# Design review of a minibinder against TonB

The target was the energy transducer TonB from Betaproteobacteria.

Target sequence: MAPDTSAIDPAGLRQYHFALGRAASRFRVYPPQAREAGWQGRVTLRLAMVAGGIPRDLILRVSSGHPALDQAAQEMLRQAIDHTPVPETLRGQPFIIDLAIDFDLTDPAPTPPR

Starting binder sequence: HNLSEKELEKIVDGLENVFYEMYKKEGKKPSHKTIAKALEIASKIRSQEIQMIVIEKIYDLYENGIKSLEALKEFFKKLRKELKEKLRSQ

The predicted pose of the binder on its target:
Amino acid sequence: MAPDTSAIDPAGLRQYHFALGRAASRFRVYPPQAREAGWQGRVTLRLAMVAGGIPRDLILRVSSGHPALDQAAQEMLRQAIDHTPVPETLRGQPFIIDLAIDFDLTDPAPTPPR
Amino acid sequence: HNLSEKELEKIVDGLENVFYEMYKKEGKKPSHKTIAKALEIASKIRSQEIQMIVIEKIYDLYENGIKSLEALKEFFKKLRKELKEKLRSQ
């Protein structure tokens, strides 16, 4: 293992992590059927980048217990990735980011993990 | 849905242990693998506001490194104080 910081820029990763969170918030969609059913929960997703690759793997780490909410969170993150440039210092580097997305019926626009 | 002090304490204890074990093995500069593990732990915090604070602190350790075990202990002492104050104000 190469624990050296030269492979991953910590400031770049912080910047990207929070930019993704902000972008996911912009693409938030509470599925109407889930809202009507009173479903709430937290979805934890992992973005796993491979070396030299396109972001390919959104891994469901923790389910909300409701597939509709899990799917909505995945779509929110996919949209966020498409609209959030990867900082140059991270381009081509393998890295992992975990993001949690909350669906709360009392919050019209819950902030994604910042 | 509400985050208890006991739940938060357990999460923060786990987080401190990750960085303690990392320091013993890797020294002053956390690897991305260590940070990914820390971020995974932080993602379990049910309060969005508390989670944000913890994630920012994880990145502080990542960017600045850990100068000594005593510095790490002081870092987490301050973090626990900040989190308890924030939790009680909610």

All structures and binding effects described here were predicted by computation, not measured.

1. The Q51E variant was expected to bind more tightly than the starting design, which served as the first reference. Binder Q51, in helix 3, had only grazed target R42 and A100, whereas E51 formed a salt bridge with R42. Glutamate is about the size of glutamine, so the added negative charge was the likely cause. This variant became the reference.

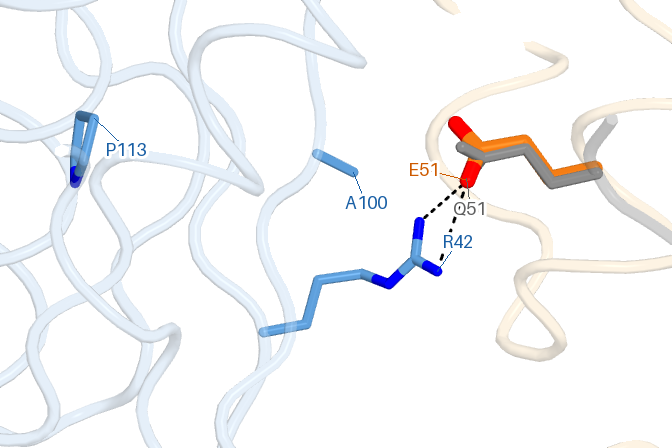
Q51E near target R42, A100 and P113, with the old side chain in gray, the new one in orange and target residues in blue. Only one of the repeated predictions is pictured each time, with dashes for its possible hydrogen bonds; only those that persist from model to model count as bonds in the text.

2. Introducing Q48D/E51P was predicted to lower binding sharply. In the reference, helix 3 residue Q48 lightly touched target D102 and E51 paired with target R42, but the variant could not be placed reliably on TonB. Proline removed the charge at position 51 and may have distorted the helix, although the effects of the two mutations could not be separated.

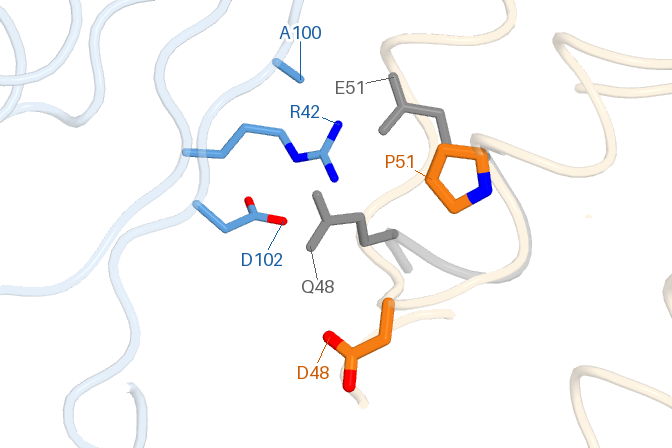
Q48D/E51P overlaid on the reference pose, with target R42, A100 and D102.

3. With Q48Y in place, the modelled binder fell far short of the reference. Q48 had made only marginal contact with target D102, yet the variant had no dependable binding pose. The loss of so slight a contact did not explain the result.

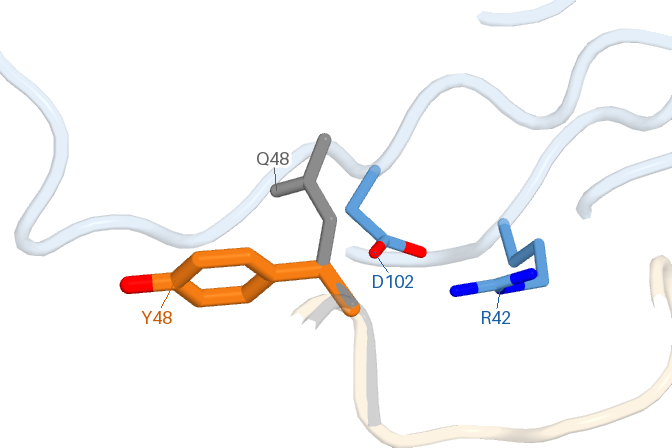
Q48Y overlaid on the reference pose, with target R42 and D102.

4. Predicted binding went down with H32Y. In helix 2, H32 had rested against target I8 and F95 and hydrogen-bonded to the backbone of target I96. Tyrosine kept that bond but packed against target T5 and L13 instead, suggesting that the larger ring fitted this site less well.

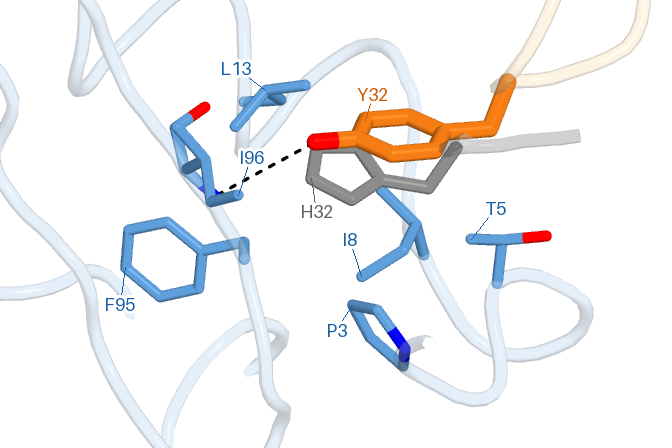
H32Y among target T5, I8, L13, F95 and I96.

5. The computed affinity of Y59F/E63K came out far behind that of the reference. In helix 3, Y59 had packed against target L13, R14, H17 and F18, with a hydrogen bond to H17 and a backbone hydrogen bond to R14. Binder E63 had lain against target P10 and A11 and formed a salt bridge with R14. No reliable pose emerged for the variant. Losing the tyrosine hydroxyl, putting a positive charge beside R14, or both could have been responsible.

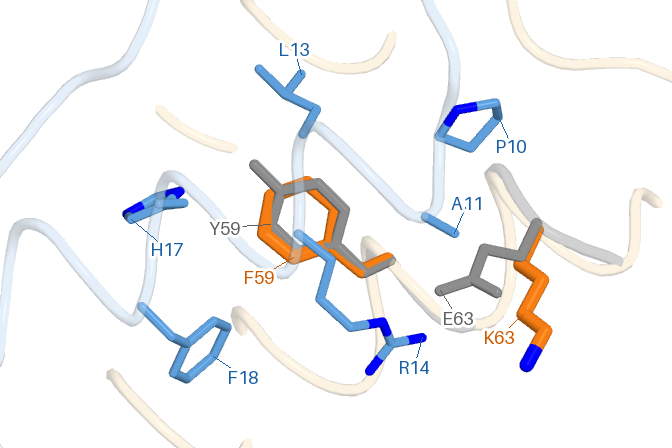
Y59F/E63K overlaid on the reference pose, with target P10, A11, L13, R14, H17 and F18.

6. The E51L variant was expected to bind much more weakly than the reference. Leucine could not replace the salt bridge from E51 to target R42, and the binder's placement became uncertain. A hydrophobic side chain was probably a poor partner for that arginine.

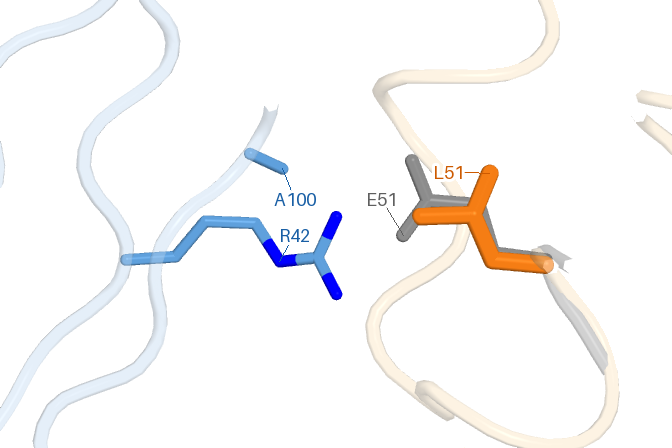
E51L overlaid on the reference pose, with target R42 and A100.

7. Introducing H32T lowered predicted binding greatly. Threonine only brushed target I8, giving up histidine's packing against target I8 and F95 and its hydrogen bond to the I96 backbone. The short, branched side chain apparently lacked the reach that this position required.

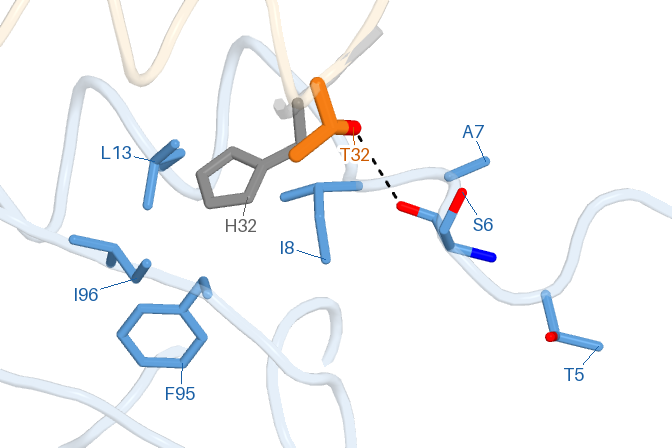
H32T with nearby target residues, including T5, I8, F95 and I96.

8. With Y62F/E63L in place, the binder was predicted to underperform the reference by a wide margin. Both helix 3 residues had packed against target P10, and E63 had also contacted target A11 and paired with R14. The variant, which gave no trustworthy pose, lacked both a hydroxyl and a negative charge. The missing salt bridge was a plausible cause, but neither mutation was tested alone.

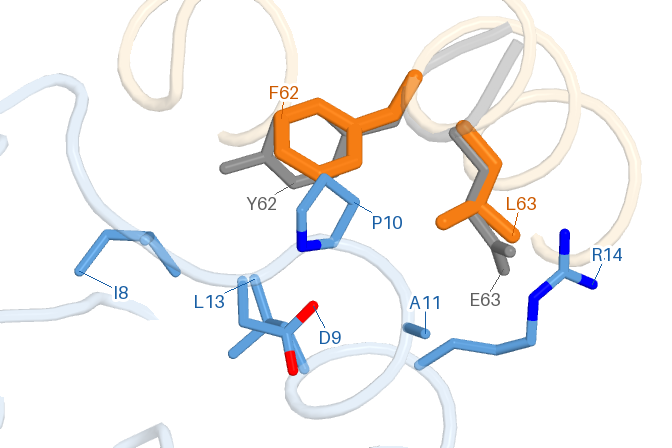
Y62F/E63L overlaid on the reference pose, near target P10, A11, L13 and R14.

9. Computed binding dropped steeply with Y62I. Isoleucine still packed against target P10, as tyrosine had, but two hydrogen bonds disappeared elsewhere: that of binder H32 to the target I96 backbone, and the backbone bond between binder Y59 and target R14. The aromatic side chain may therefore have helped seat both helices, beyond making its own local contact.

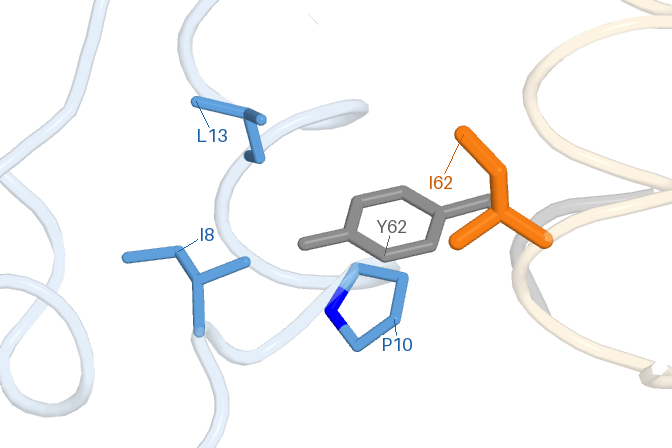
Y62I beside target I8, P10 and L13.

10. The predicted affinity of Y59Q came out well below that of the reference. Y59 had spanned target L13, R14, H17 and F18, and without it the model found no convincing complex. Glutamine can form hydrogen bonds, but presumably could not supply the broad packing surface of an aromatic ring.

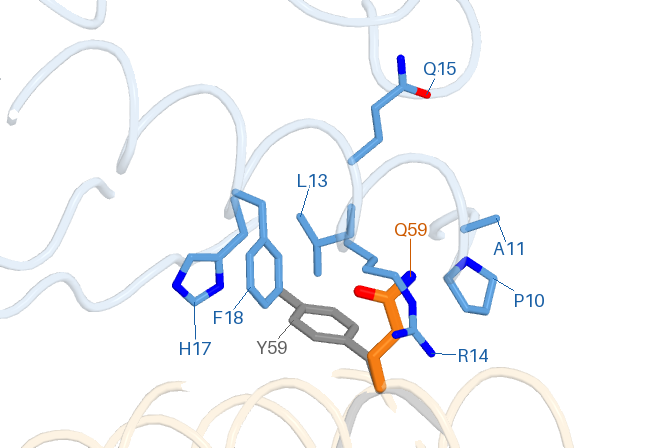
Y59Q overlaid on the reference pose, near target L13, R14, H17 and F18.

11. The I55T/E63F variant was expected to bind far more weakly than the reference. In helix 3, I55 had packed against target H17 and F18, while E63 had contacted target P10, A11 and R14. The variant's pose was unresolved. Either a smaller, more polar residue beside F18 or the loss of a salt bridge to R14 could have hurt.

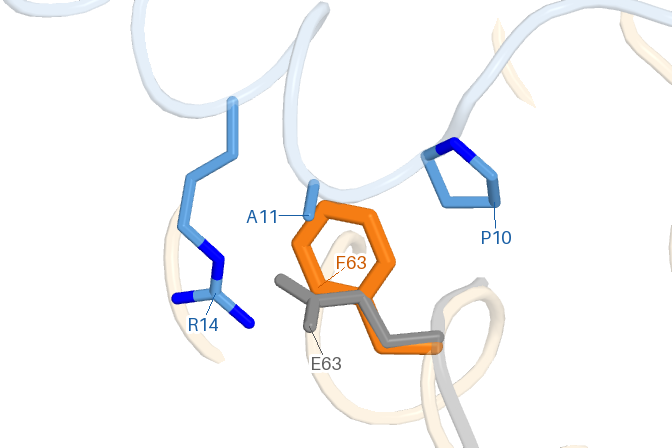
E63F from I55T/E63F, overlaid on the reference pose with target P10, A11 and R14.

12. Introducing S47D left predicted binding about the same. Binder S47, in a loop, had no persistent target contact, and aspartate only skimmed target R42. The neighboring binder R46 gained packing against R42, but with no clear benefit, and the mutation was not carried forward.

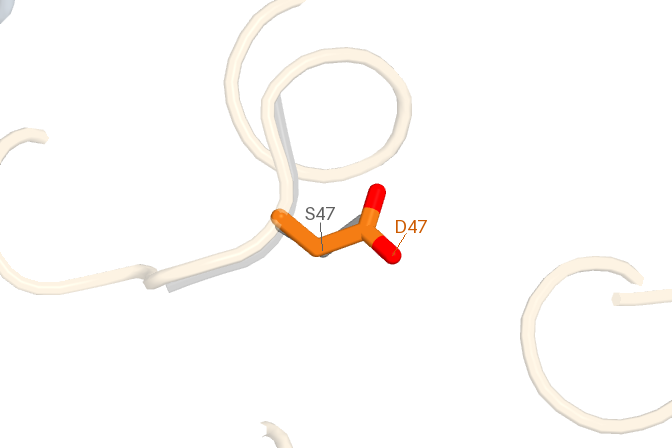
S47D, with no target residue close enough to be drawn.

13. With E40D in place, the modelled binder underperformed the reference. In helix 2, E40 had formed salt bridges with target R46 and R61 while lying near the like-charged target D98. Aspartate kept the R61 bridge and stayed close to D98, but lost R46. Shortening the side chain seemed to sacrifice an attraction without removing the repulsion.

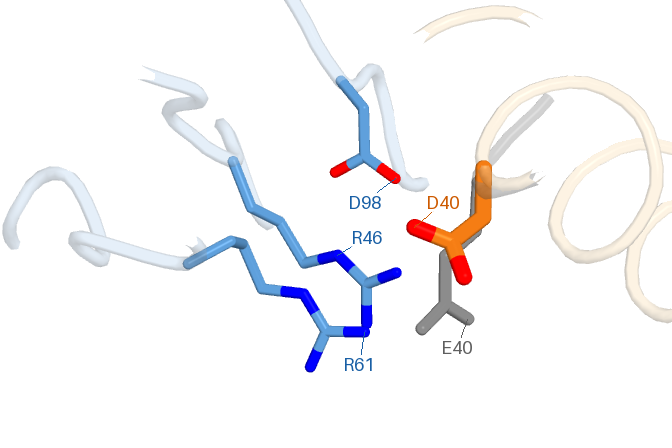
E40D with target R46, R61 and D98.

14. Predicted binding went up with A36L. In the reference, helix 2 residue A36 had scarcely reached target R46 and I96, whereas leucine packed against I96. Better hydrophobic contact there apparently outweighed the losses elsewhere: binder H32 no longer packed against target F95, binder L39 left target H17, and binder E40 lost its bridge to target R61. The variant, carrying A36L/Q51E, became the reference.

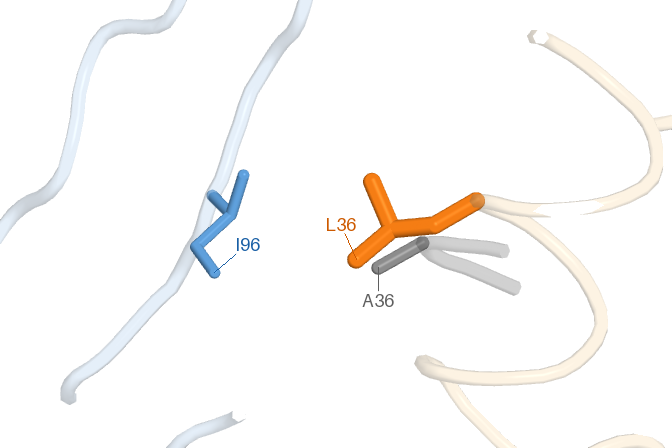
A36L beside target I96.

15. The computed affinity of the binder's R46H variant came out behind that of the reference. Neither arginine nor histidine at this loop position made a lasting contact with TonB, so the contacts offered no explanation.

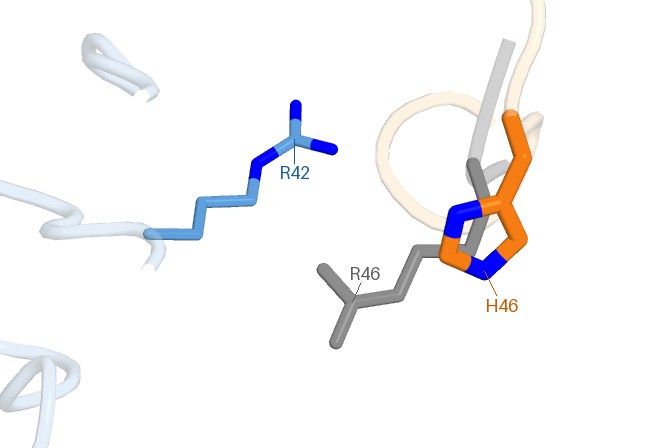
Binder mutation R46H near target R42.

16. The H32Q/Q48Y variant was expected to bind more tightly than the reference. Q32 preserved histidine's packing against target T5 and I96 and its hydrogen bond to the I96 backbone, while exchanging target I8 for L13. Y48 gave up the hydrogen bond that Q48 made to target D102 in this reference and lay against target T111, P112 and R114. Binder M52 gained packing against R114 and binder E56 a salt bridge to target R14, while binder Y59 lost contact with L13. Q48Y alone had fared badly in variant 3, so its effect probably depended on H32Q, A36L or both, and neither new mutation could be credited separately. This variant became the reference.

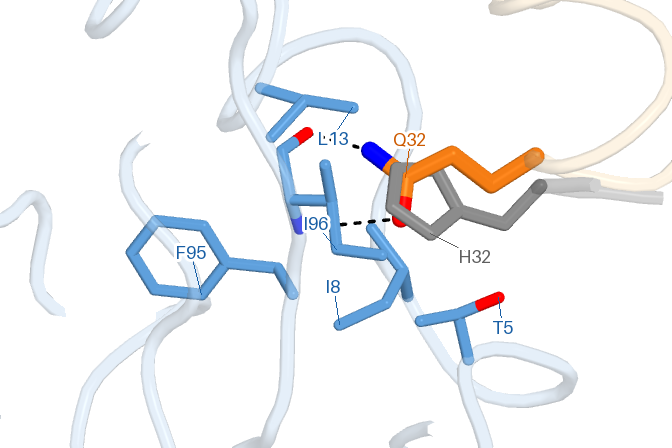
H32Q from H32Q/Q48Y, with target T5, I8, L13, F95 and I96.

17. Introducing E51Q was predicted to lower binding substantially. E51 by then formed salt bridges with target R42 and R114 and also packed against R114, while the restored glutamine made only glancing contact with R42. This reversal of variant 1 supported the inference that the charge mattered.

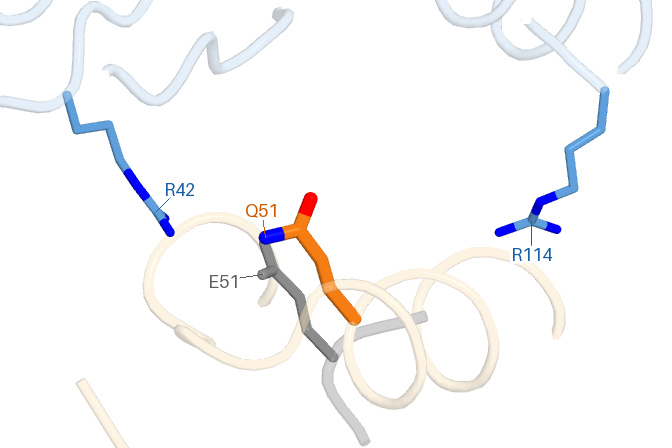
E51Q with target R42 and R114.

18. With E51M in place, the binder was predicted to trail the reference. Methionine lost both salt bridges but packed against target R42 and A100. Binder I45 gained a backbone hydrogen bond to R42, Y59 regained target L13, Y48 exchanged target T111 for D102, and Q32 lost target T5 and L13. The new contacts may have partly offset the missing charge, since the setback was smaller than with glutamine.

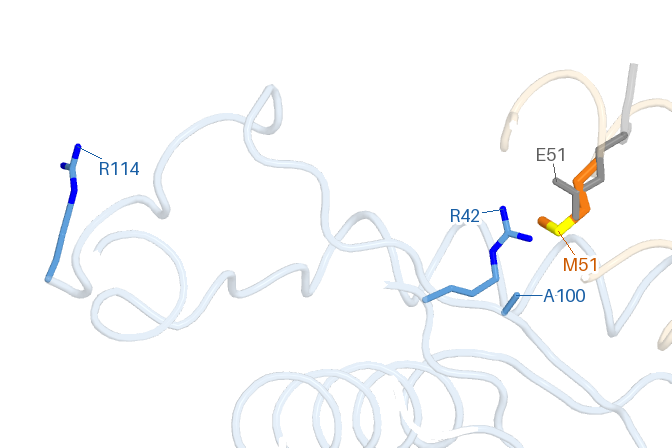
E51M with target R42, A100 and R114.

19. Modelled binding fell heavily with Q32L/E63L. Leucine side chains could reproduce neither the hydrogen bond from Q32 to the target I96 backbone nor the salt bridge from E63 to target R14, and no credible pose was found. Both original residues had combined packing with a polar interaction, and either loss could have contributed.

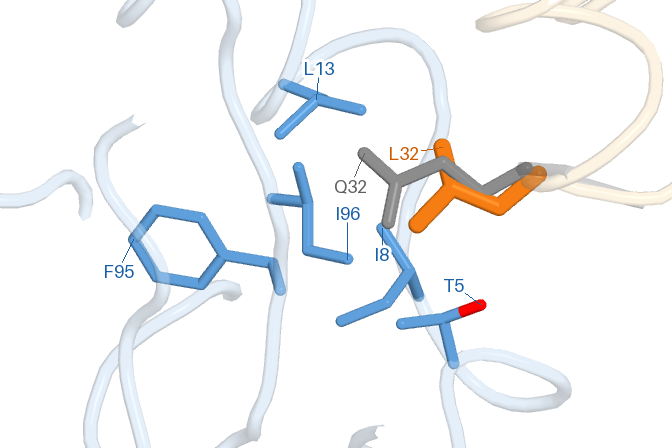
Q32L from Q32L/E63L, overlaid on the reference pose with target T5, I8, L13, F95 and I96.

The best design overall was variant 16, carrying H32Q/A36L/Q48Y/Q51E. It was predicted to bind far better than the starting design, and its interface was modelled with confidence.

Final binder sequence: HNLSEKELEKIVDGLENVFYEMYKKEGKKPSQKTILKALEIASKIRSYEIEMIVIEKIYDLYENGIKSLEALKEFFKKLRKELKEKLRSQ

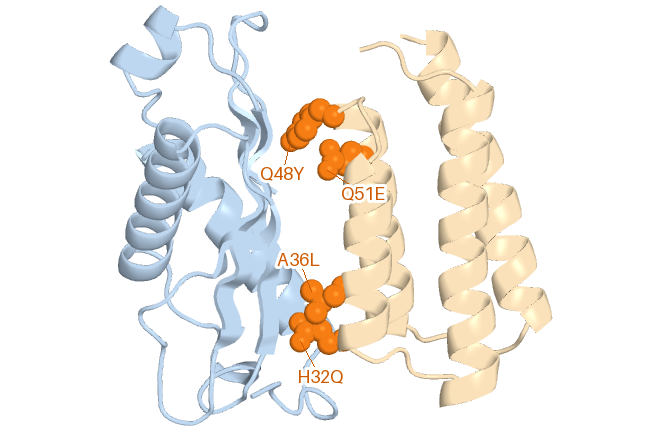
The final complex, with the target in pale blue, the binder in pale orange and the side chains that differ from the start as orange spheres.

The predictions favored a binder that combined hydrophobic packing with acidic residues facing TonB's arginines. The clearest case was glutamate at binder position 51, paired with target R42 and R114. Binder E56, D60 and E63 all engaged target R14, and every variant that replaced E63 fared badly, though each carried a second mutation. At position 40, glutamate was preferred to aspartate, although its salt bridges were absent from the final interface.

For packing along helix 3, the predictions favored tyrosine at 59, against target R14, H17 and F18, and at 62, against target P10 and L13. Binder M52 and I55 covered target F18 and R114. Y48 reached the target's C-terminal end, but was favored only alongside Q32 and L36. On helix 2, leucine at 36 suited target I96, and binder S43 made a backbone hydrogen bond to target R42. Position 32 did best with a medium-sized polar residue, glutamine or histidine, able to hydrogen-bond to the I96 backbone.

The predictions argued against removing the charge at 51 or, less certainly, at 63, replacing the tyrosines at 59 or 62 with nonaromatic residues, and putting a short or bulky side chain at 32. They also disfavored histidine in place of binder R46, for reasons the contacts did not reveal.